A binder to this HPt domain-containing protein from Lachnospiraceae had to solve a problem of mixed chemistry. The site was mostly helical, with phenylalanine, leucine and methionine side chains lying among arginines, glutamates and other polar groups. Covering such a surface shelters the greasy residues from water, but it also strips water from polar neighbours, which then need new partners.

The target sequence was: MNEENKKLLLEAGVDLDRTMERFMNNEGLYLKFLKRFPEDPNYAQMKENIENRQYEEAFKNAHTLKGLSGNLGLEPFYQTISALTEQLRNQNLDHLEESMKEAEEVYGMLIQKISRL

The starting binder was a nanobody (VHH) of 125 residues: EVQLVESGGGVVQPGGSLRLSCAASGFDFILFAMSWVRQAPGKGPEWVSSISGIQGTTLYADSVKGRFTISRDNSKNTLYLQMNSLRPEDTALYYCARDNGGGDPSSSLDDLDHSSQGTLVTVSS

Backbone model:
Amino acid sequence: MNEENKKLLLEAGVDLDRTMERFMNNEGLYLKFLKRFPEDPNYAQMKENIENRQYEEAFKNAHTLKGLSGNLGLEPFYQTISALTEQLRNQNLDHLEESMKEAEEVYGMLIQKISRL
Amino acid sequence: EVQLVESGGGVVQPGGSLRLSCAASGFDFILFAMSWVRQAPGKGPEWVSSISGIQGTTLYADSVKGRFTISRDNSKNTLYLQMNSLRPEDTALYYCARDNGGGDPSSSLDDLDHSSQGTLVTVSS
């Protein structure tokens, strides 16, 4: 992996050692799936479902994003989406707006770093 | 869209074998752990086995260890369950599911986000 891509991934909070071990040191395979992450419709769908108070559907979106981000080693986003997942699972919505604001900031940063790869 | 289509169920005698298949489409199969779940008549769902995506690490419920083997073919987007030494208590509806927990066993079903409709396995003499 070139130095610029490594820097971008570290700035995005990727644990490169653990993630590369999961991908059996196949950097090309990892980057292929990472570059497809912004195309996954679940984040936009989750936002729309929350706005429409469809919390069961938003939970399904968040749950998928949690799994995907965990597999790709996207630790900061994984943490924020995990909190949202549990809030939506239990419909404990007291902190939902705050968690969504945090998720949007982390997601936006992540998409911007991925676009430079 | 995520689609999971299972096959291979049927009626067998005790001690017999069956192989279940689950064809996946609409997602990057290799990135996700996959699980088999069964539901016997009148009972709740029971986790049977899981296999992680890229590394292929397998886990089994105690009730099936040594008799069932989970596997996957990532080039064909297909999940398998080889069931040997079948017993009447293995009679259930079997379905496959995509597992967002990375194949971590929990007997918890909370990490399954998509499942197939199921295929019936009946073990009777």

All structures and binding outcomes here were computed by a model, and none was measured. Residues are numbered sequentially along each chain, without an antibody numbering scheme.

In the starting complex, binder Asp28, Ile30 and Leu31 gathered around target Phe33, while binder Ile54 lay against target Phe23 and Met24. Binder Phe32, Arg98, Asn100, Asp110 and Asp113 met the target helix that carries His63 and Leu68. Each design was made from the best one so far, called the incumbent, and compared with it.

N100Q seemed to diminish predicted affinity. Binder Asn100 had hydrogen-bonded to the backbone of target His63 and rested against His63 and Gly67. Glutamine offers the same amide one methylene farther out, and with it the model found no reliable placement for the binder. A longer polar side chain may have fitted poorly so close to the helix. The starting design remained the incumbent.

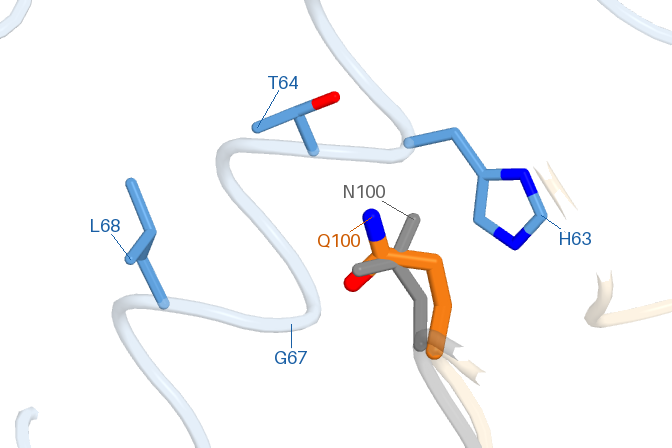
N100Q is shown with the old side chain in gray, the new one in orange, and target His63, Thr64, Gly67 and Leu68 in blue. Each close-up shows one of several predicted models, with close polar atoms joined by dashes; the text follows the consensus of the predictions, so the two can differ.

Judged against the incumbent, F32Y conferred improved predicted binding to the target. Binder Phe32 had packed against target Leu68, whereas Tyr32 only grazed Leu68 and Asn71, and the hydrogen bond from binder Arg98 to target Thr64 disappeared. A hydroxyl might suit the partly polar surroundings, but the contacts did not explain the gain. The mutation was carried forward.

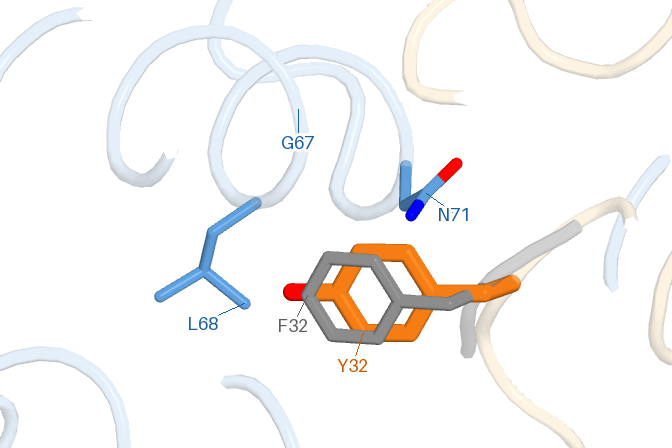
F32Y is shown beside target Gly67, Leu68 and Asn71.

Applied to this binder, Q55R was predicted to be neutral for binding the target. In the incumbent, Gln55 hydrogen-bonded to the backbone of target Glu21 and lay along target Arg22 and Met24, and arginine reproduced all of this. Both side chains carry a hydrogen-bond donor at the end of a long, flexible stem, which probably let one stand in for the other. The added charge brought no evident advantage, so Gln55 stayed.

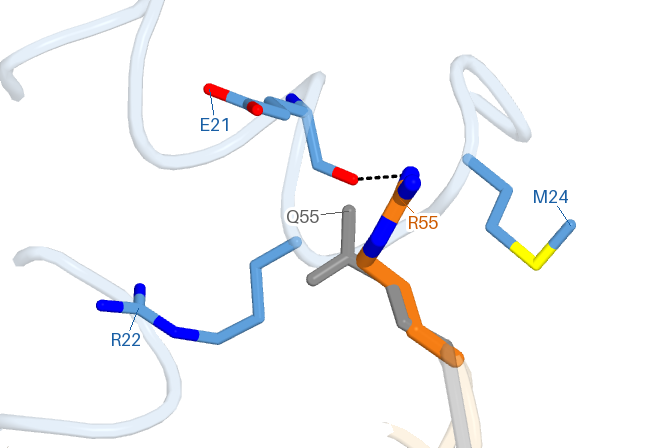
Q55R is shown with target Glu21, Arg22 and Met24.

Per the model, Q55M probably lowered affinity for the target, and by a wide margin. The binder no longer settled into a dependable pose. Methionine has roughly the reach of glutamine and could in principle lie against target Arg22 and Met24, but it cannot donate a hydrogen bond to the Glu21 backbone. This suggested that length and packing alone were insufficient, and the mutation was dropped.

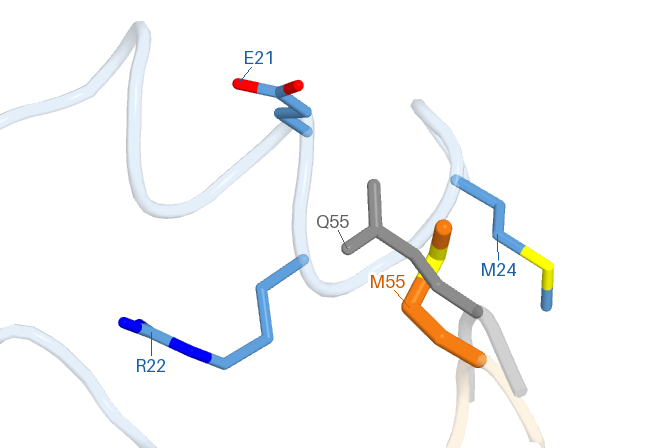
Target Glu21, Arg22 and Met24 are drawn around Q55M.

D28N seemed to diminish modelled affinity sharply. Binder Asp28 had formed a salt bridge with target Arg36 while leaning on Phe33, and the asparagine design could not be placed with confidence. Because asparagine keeps nearly the same size and shape but has no charge, loss of the attraction to Arg36 was the likeliest cause. The incumbent kept Asp28.

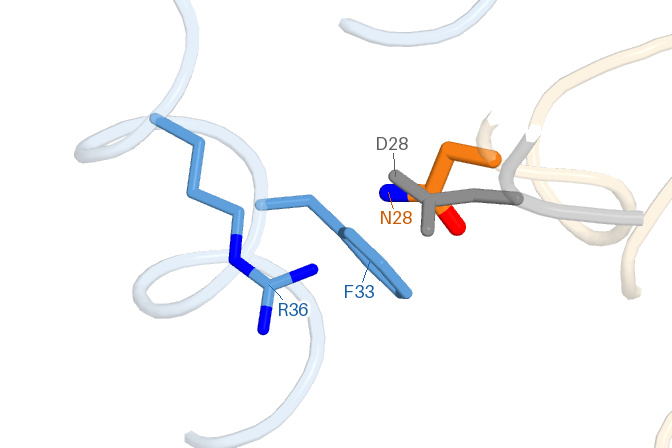
D28N is shown next to target Phe33 and Arg36.

Set against the incumbent, N100Y conferred greatly diminished binding in the prediction. Binder Asn100 had held its hydrogen bond to the backbone of target His63 and sat against Gly67, while tyrosine yielded no trustworthy complex. A glycine lets a partner come very close to a helix, and a large, rigid ring may have prevented that approach. The mutation was not kept.

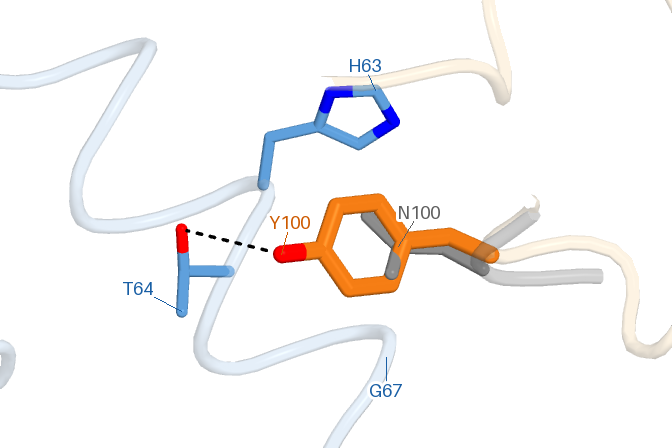
N100Y is shown with target His63, Thr64 and Gly67.

In this binder, Q55S was predicted to be strongly detrimental to binding the target. No convincing pose replaced the one in which Gln55 reached target Glu21, Arg22 and Met24. Serine can donate a hydrogen bond, but it was probably too short to reach the Glu21 backbone or cover the neighbouring side chains. Together with the arginine and methionine designs, this pointed to a need for both length and a polar tip. Gln55 was retained.

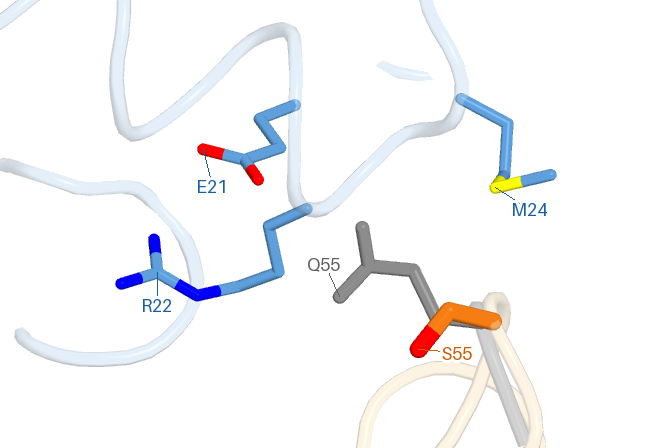
Q55S appears beside target Glu21, Arg22 and Met24.

According to the model, D28E probably lowered affinity a great deal. Glutamate preserved the charge that binder Asp28 had presented to target Arg36, yet the binding geometry became uncertain. The extra methylene may have made it hard to pair with Arg36 while also fitting against target Phe33. Charge alone was apparently not enough, and the incumbent stood.

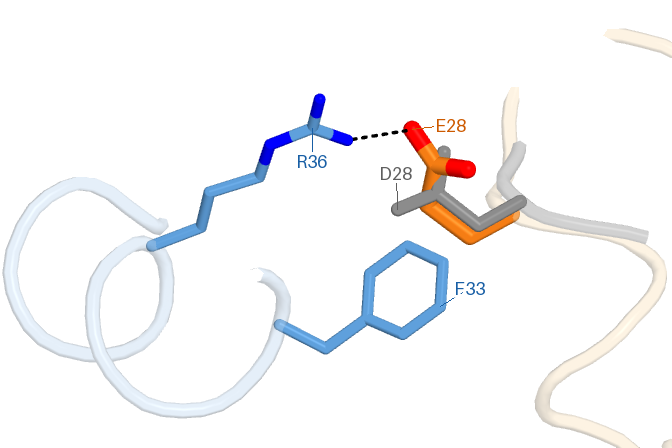
D28E is drawn with target Phe33 and Arg36.

D28Y seemed to cut predicted affinity severely. An aromatic ring could in principle have stacked on target Phe33, where the aspartate had rested, but no credible complex emerged. Tyrosine gave up the salt bridge to target Arg36 and added considerable bulk, either of which could have been responsible. The mutation was discarded.

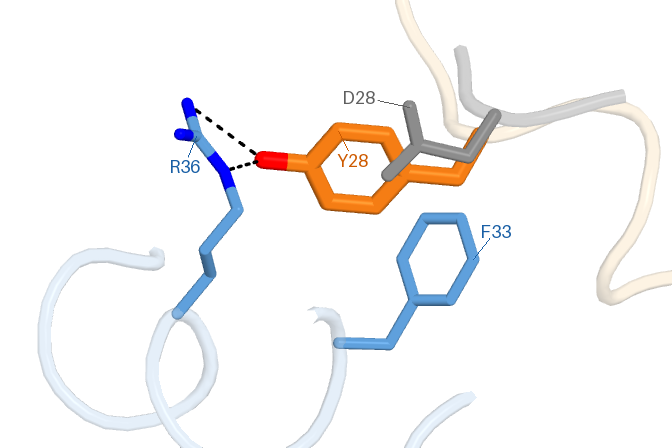
Target Phe33 and Arg36 are shown alongside D28Y.

Compared with the incumbent, L31V conferred much weaker computed binding. Binder Leu31 had nestled against target Phe23 and Phe33, with its backbone hydrogen-bonded to target Asn71. With valine, the model could not position the binder reliably. Valine is also hydrophobic, but it is shorter and branches next to the backbone, so it probably could not span the space between the aromatic rings. Leu31 stayed.

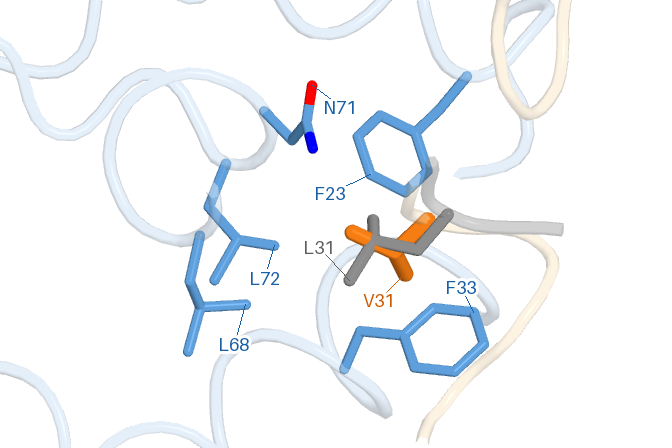
L31V is shown among target Phe23, Phe33, Leu68, Asn71 and Leu72.

Applied to this binder, N100L was predicted to be beneficial for binding the target. Leucine gave up the hydrogen bond from Asn100 to the backbone of target His63, but it packed against His63 as well as Gly67. Leucine branches at the same carbon as asparagine and costs less to remove from water. A compact nonpolar group therefore appeared to suit this helix face better than either amide or the bulky tyrosine. F32Y+N100L became the incumbent.

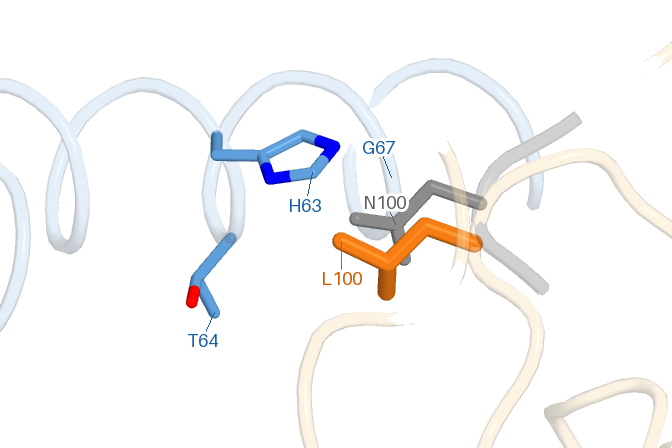
N100L is shown against target His63, Thr64 and Gly67.

Per the model, D28I probably lowered affinity for the target substantially. Isoleucine offered a greasy surface to target Phe33 but nothing to replace the salt bridge with Arg36, and the pose was left unresolved. With asparagine, glutamate and tyrosine also strongly disfavored, the simplest reading was that this position needed a negative charge on a short side chain. Asp28 was kept.

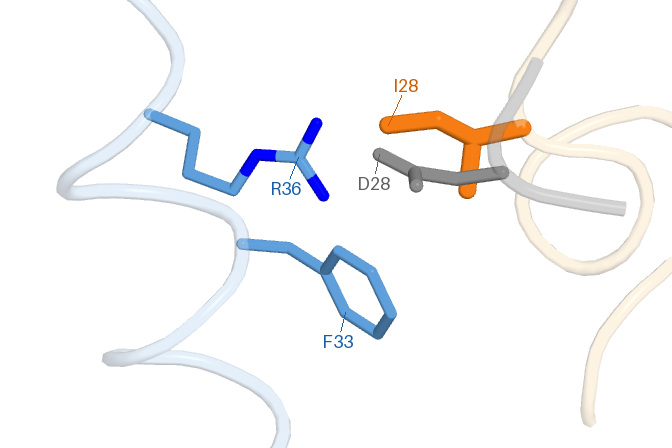
D28I appears with target Phe33 and Arg36.

L31G seemed to diminish computed affinity drastically. In the incumbent, Leu31 touched target Phe23, Phe33 and Asn71, and the glycine design had no well-defined binding mode. Glycine could in principle still make the backbone hydrogen bond to Asn71, but it removes the side chain and loosens the loop. As with valine, too little hydrophobic reach was the probable cause, and the mutation was rejected.

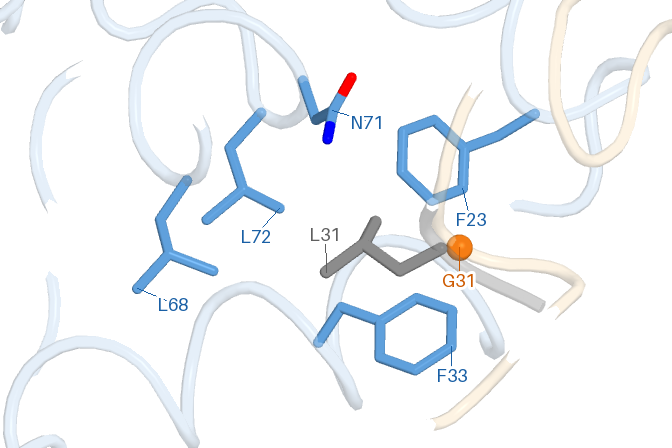
L31G is drawn with target Phe23, Phe33, Leu68, Asn71 and Leu72.

Judged against the incumbent, P105F conferred greatly improved predicted binding. Neither the proline nor the phenylalanine made persistent contact with the target, but the preceding stretch of the loop gained hydrogen bonds. The backbone of binder Leu100 bonded to the backbone of target Gly67, that of binder Gly101 to target Tyr78, and that of binder Gly103 to target Asn71. Proline restricts backbone geometry, so replacing it may have let the loop settle onto the helices. Whether the phenyl ring itself mattered could not be told from this design alone. F32Y+N100L+P105F became the incumbent.

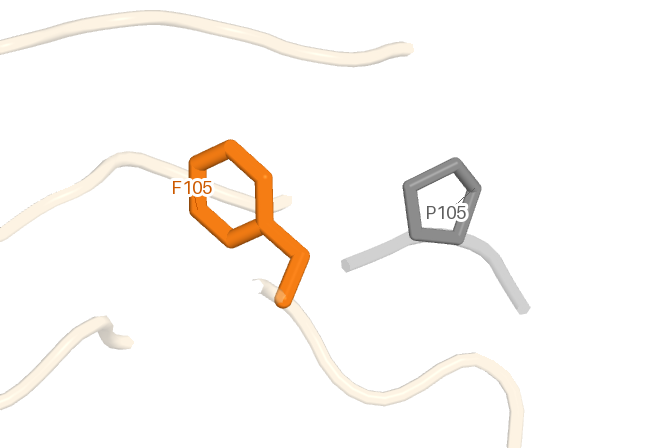
P105F is shown with the old binder laid onto the new pose, and no target residue is near enough to be drawn.

Introduced into this binder, L100G was predicted to be highly detrimental to binding the target. Gly100 kept the backbone hydrogen bond with target Gly67 but lost the leucine's packing against His63, Thor64 and Gly67. Farther along the loop, binder Asp111 lost its hydrogen bond to target His63 and its salt bridge with Arg89. It also moved clear of the like charge of target Glu86, and binder Asp113 came to rest on His63, but these changes evidently did not compensate. The leucine side chain probably both covered the helix and helped to position the loop, and it was retained.

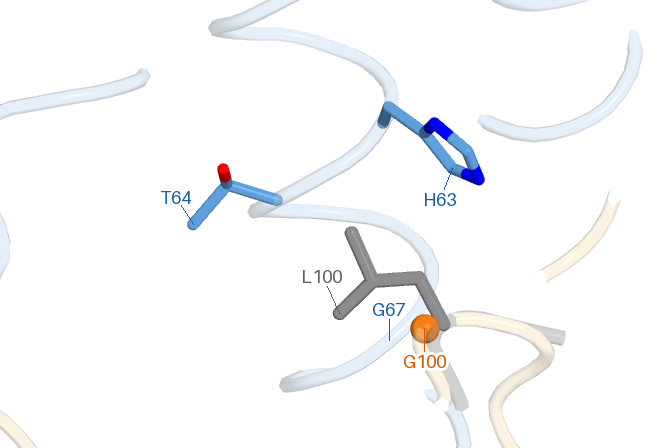
L100G is shown beside target His63, Thor64 and Gly67.

In the model's estimate, L100F probably lowered affinity steeply. Phe100 still lay against target His63, Thor64 and Gly67, but the backbone hydrogen bond with Gly67 was gone. The larger ring may have held the loop away from the helix, which would agree with the earlier tyrosine result. Hydrophobicity seemed to help here only at a moderate size, and the incumbent was unchanged.

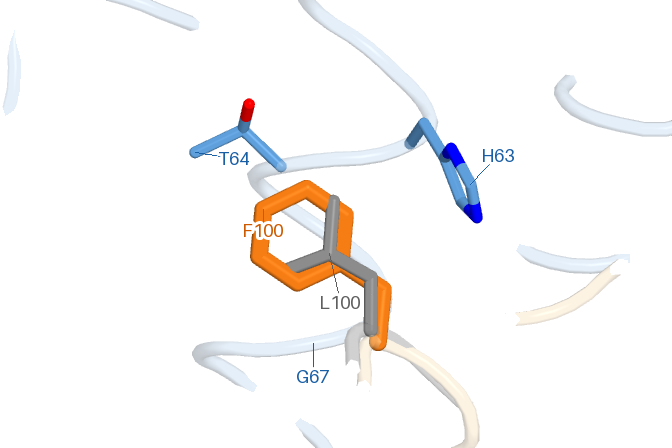
L100F is drawn with target His63, Thor64 and Gly67.

The best design overall was F32Y+N100L+P105F, which was predicted to bind far better than the starting nanobody and had a confidently modelled interface.

Its sequence was: EVQLVESGGGVVQPGGSLRLSCAASGFDFILYAMSWVRQAPGKGPEWVSSISGIQGTTLYADSVKGRFTISRDNSKNTLYLQMNSLRPEDTALYYCARDLGGGDFSSSLDDLDHSSQGTLVTVSS

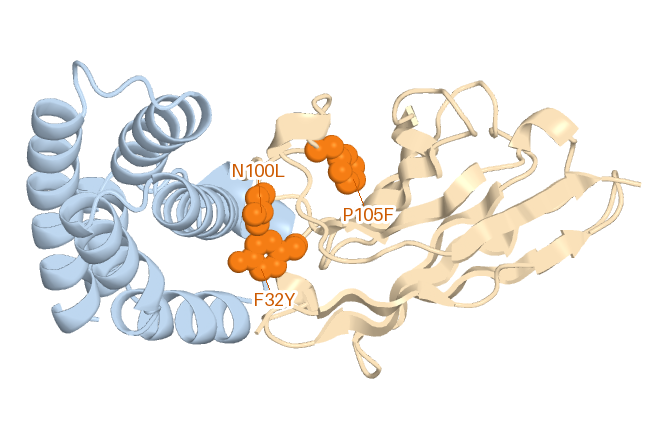
The whole final complex is shown with the target in pale blue, the binder in pale orange and the side chains that differ from the start as orange spheres.

The predictions favored a binder that covered the target's nonpolar surface with closely sized side chains and met the polar groups around it. Near target Phe23, Phe33 and Arg36, that meant a short acid at binder position 28 and the full reach of leucine at 31, accompanied by the untested Ile30 and Ile54. Position 55 called for a long hydrogen-bond donor, glutamine or arginine, directed at the backbone of target Glu21. Tyrosine was preferred to phenylalanine at 32, for no clear structural reason.

Over target His63, Thor64 and Gly67, the predictions favored leucine at binder position 100, in a loop whose backbone could bond to the target, with phenylalanine preferred to proline at 105. That loop also paired binder Asp104 with target Arg18, and binder Asp111 with target Lys66 and Arg89, although neither acid was tested by mutation. The changes to avoid, on this evidence, were neutralizing or lengthening the acid at 28, shrinking the leucine at 31, using a short or nonpolar side chain at 55, and placing glycine, glutamine or an aromatic ring at 100.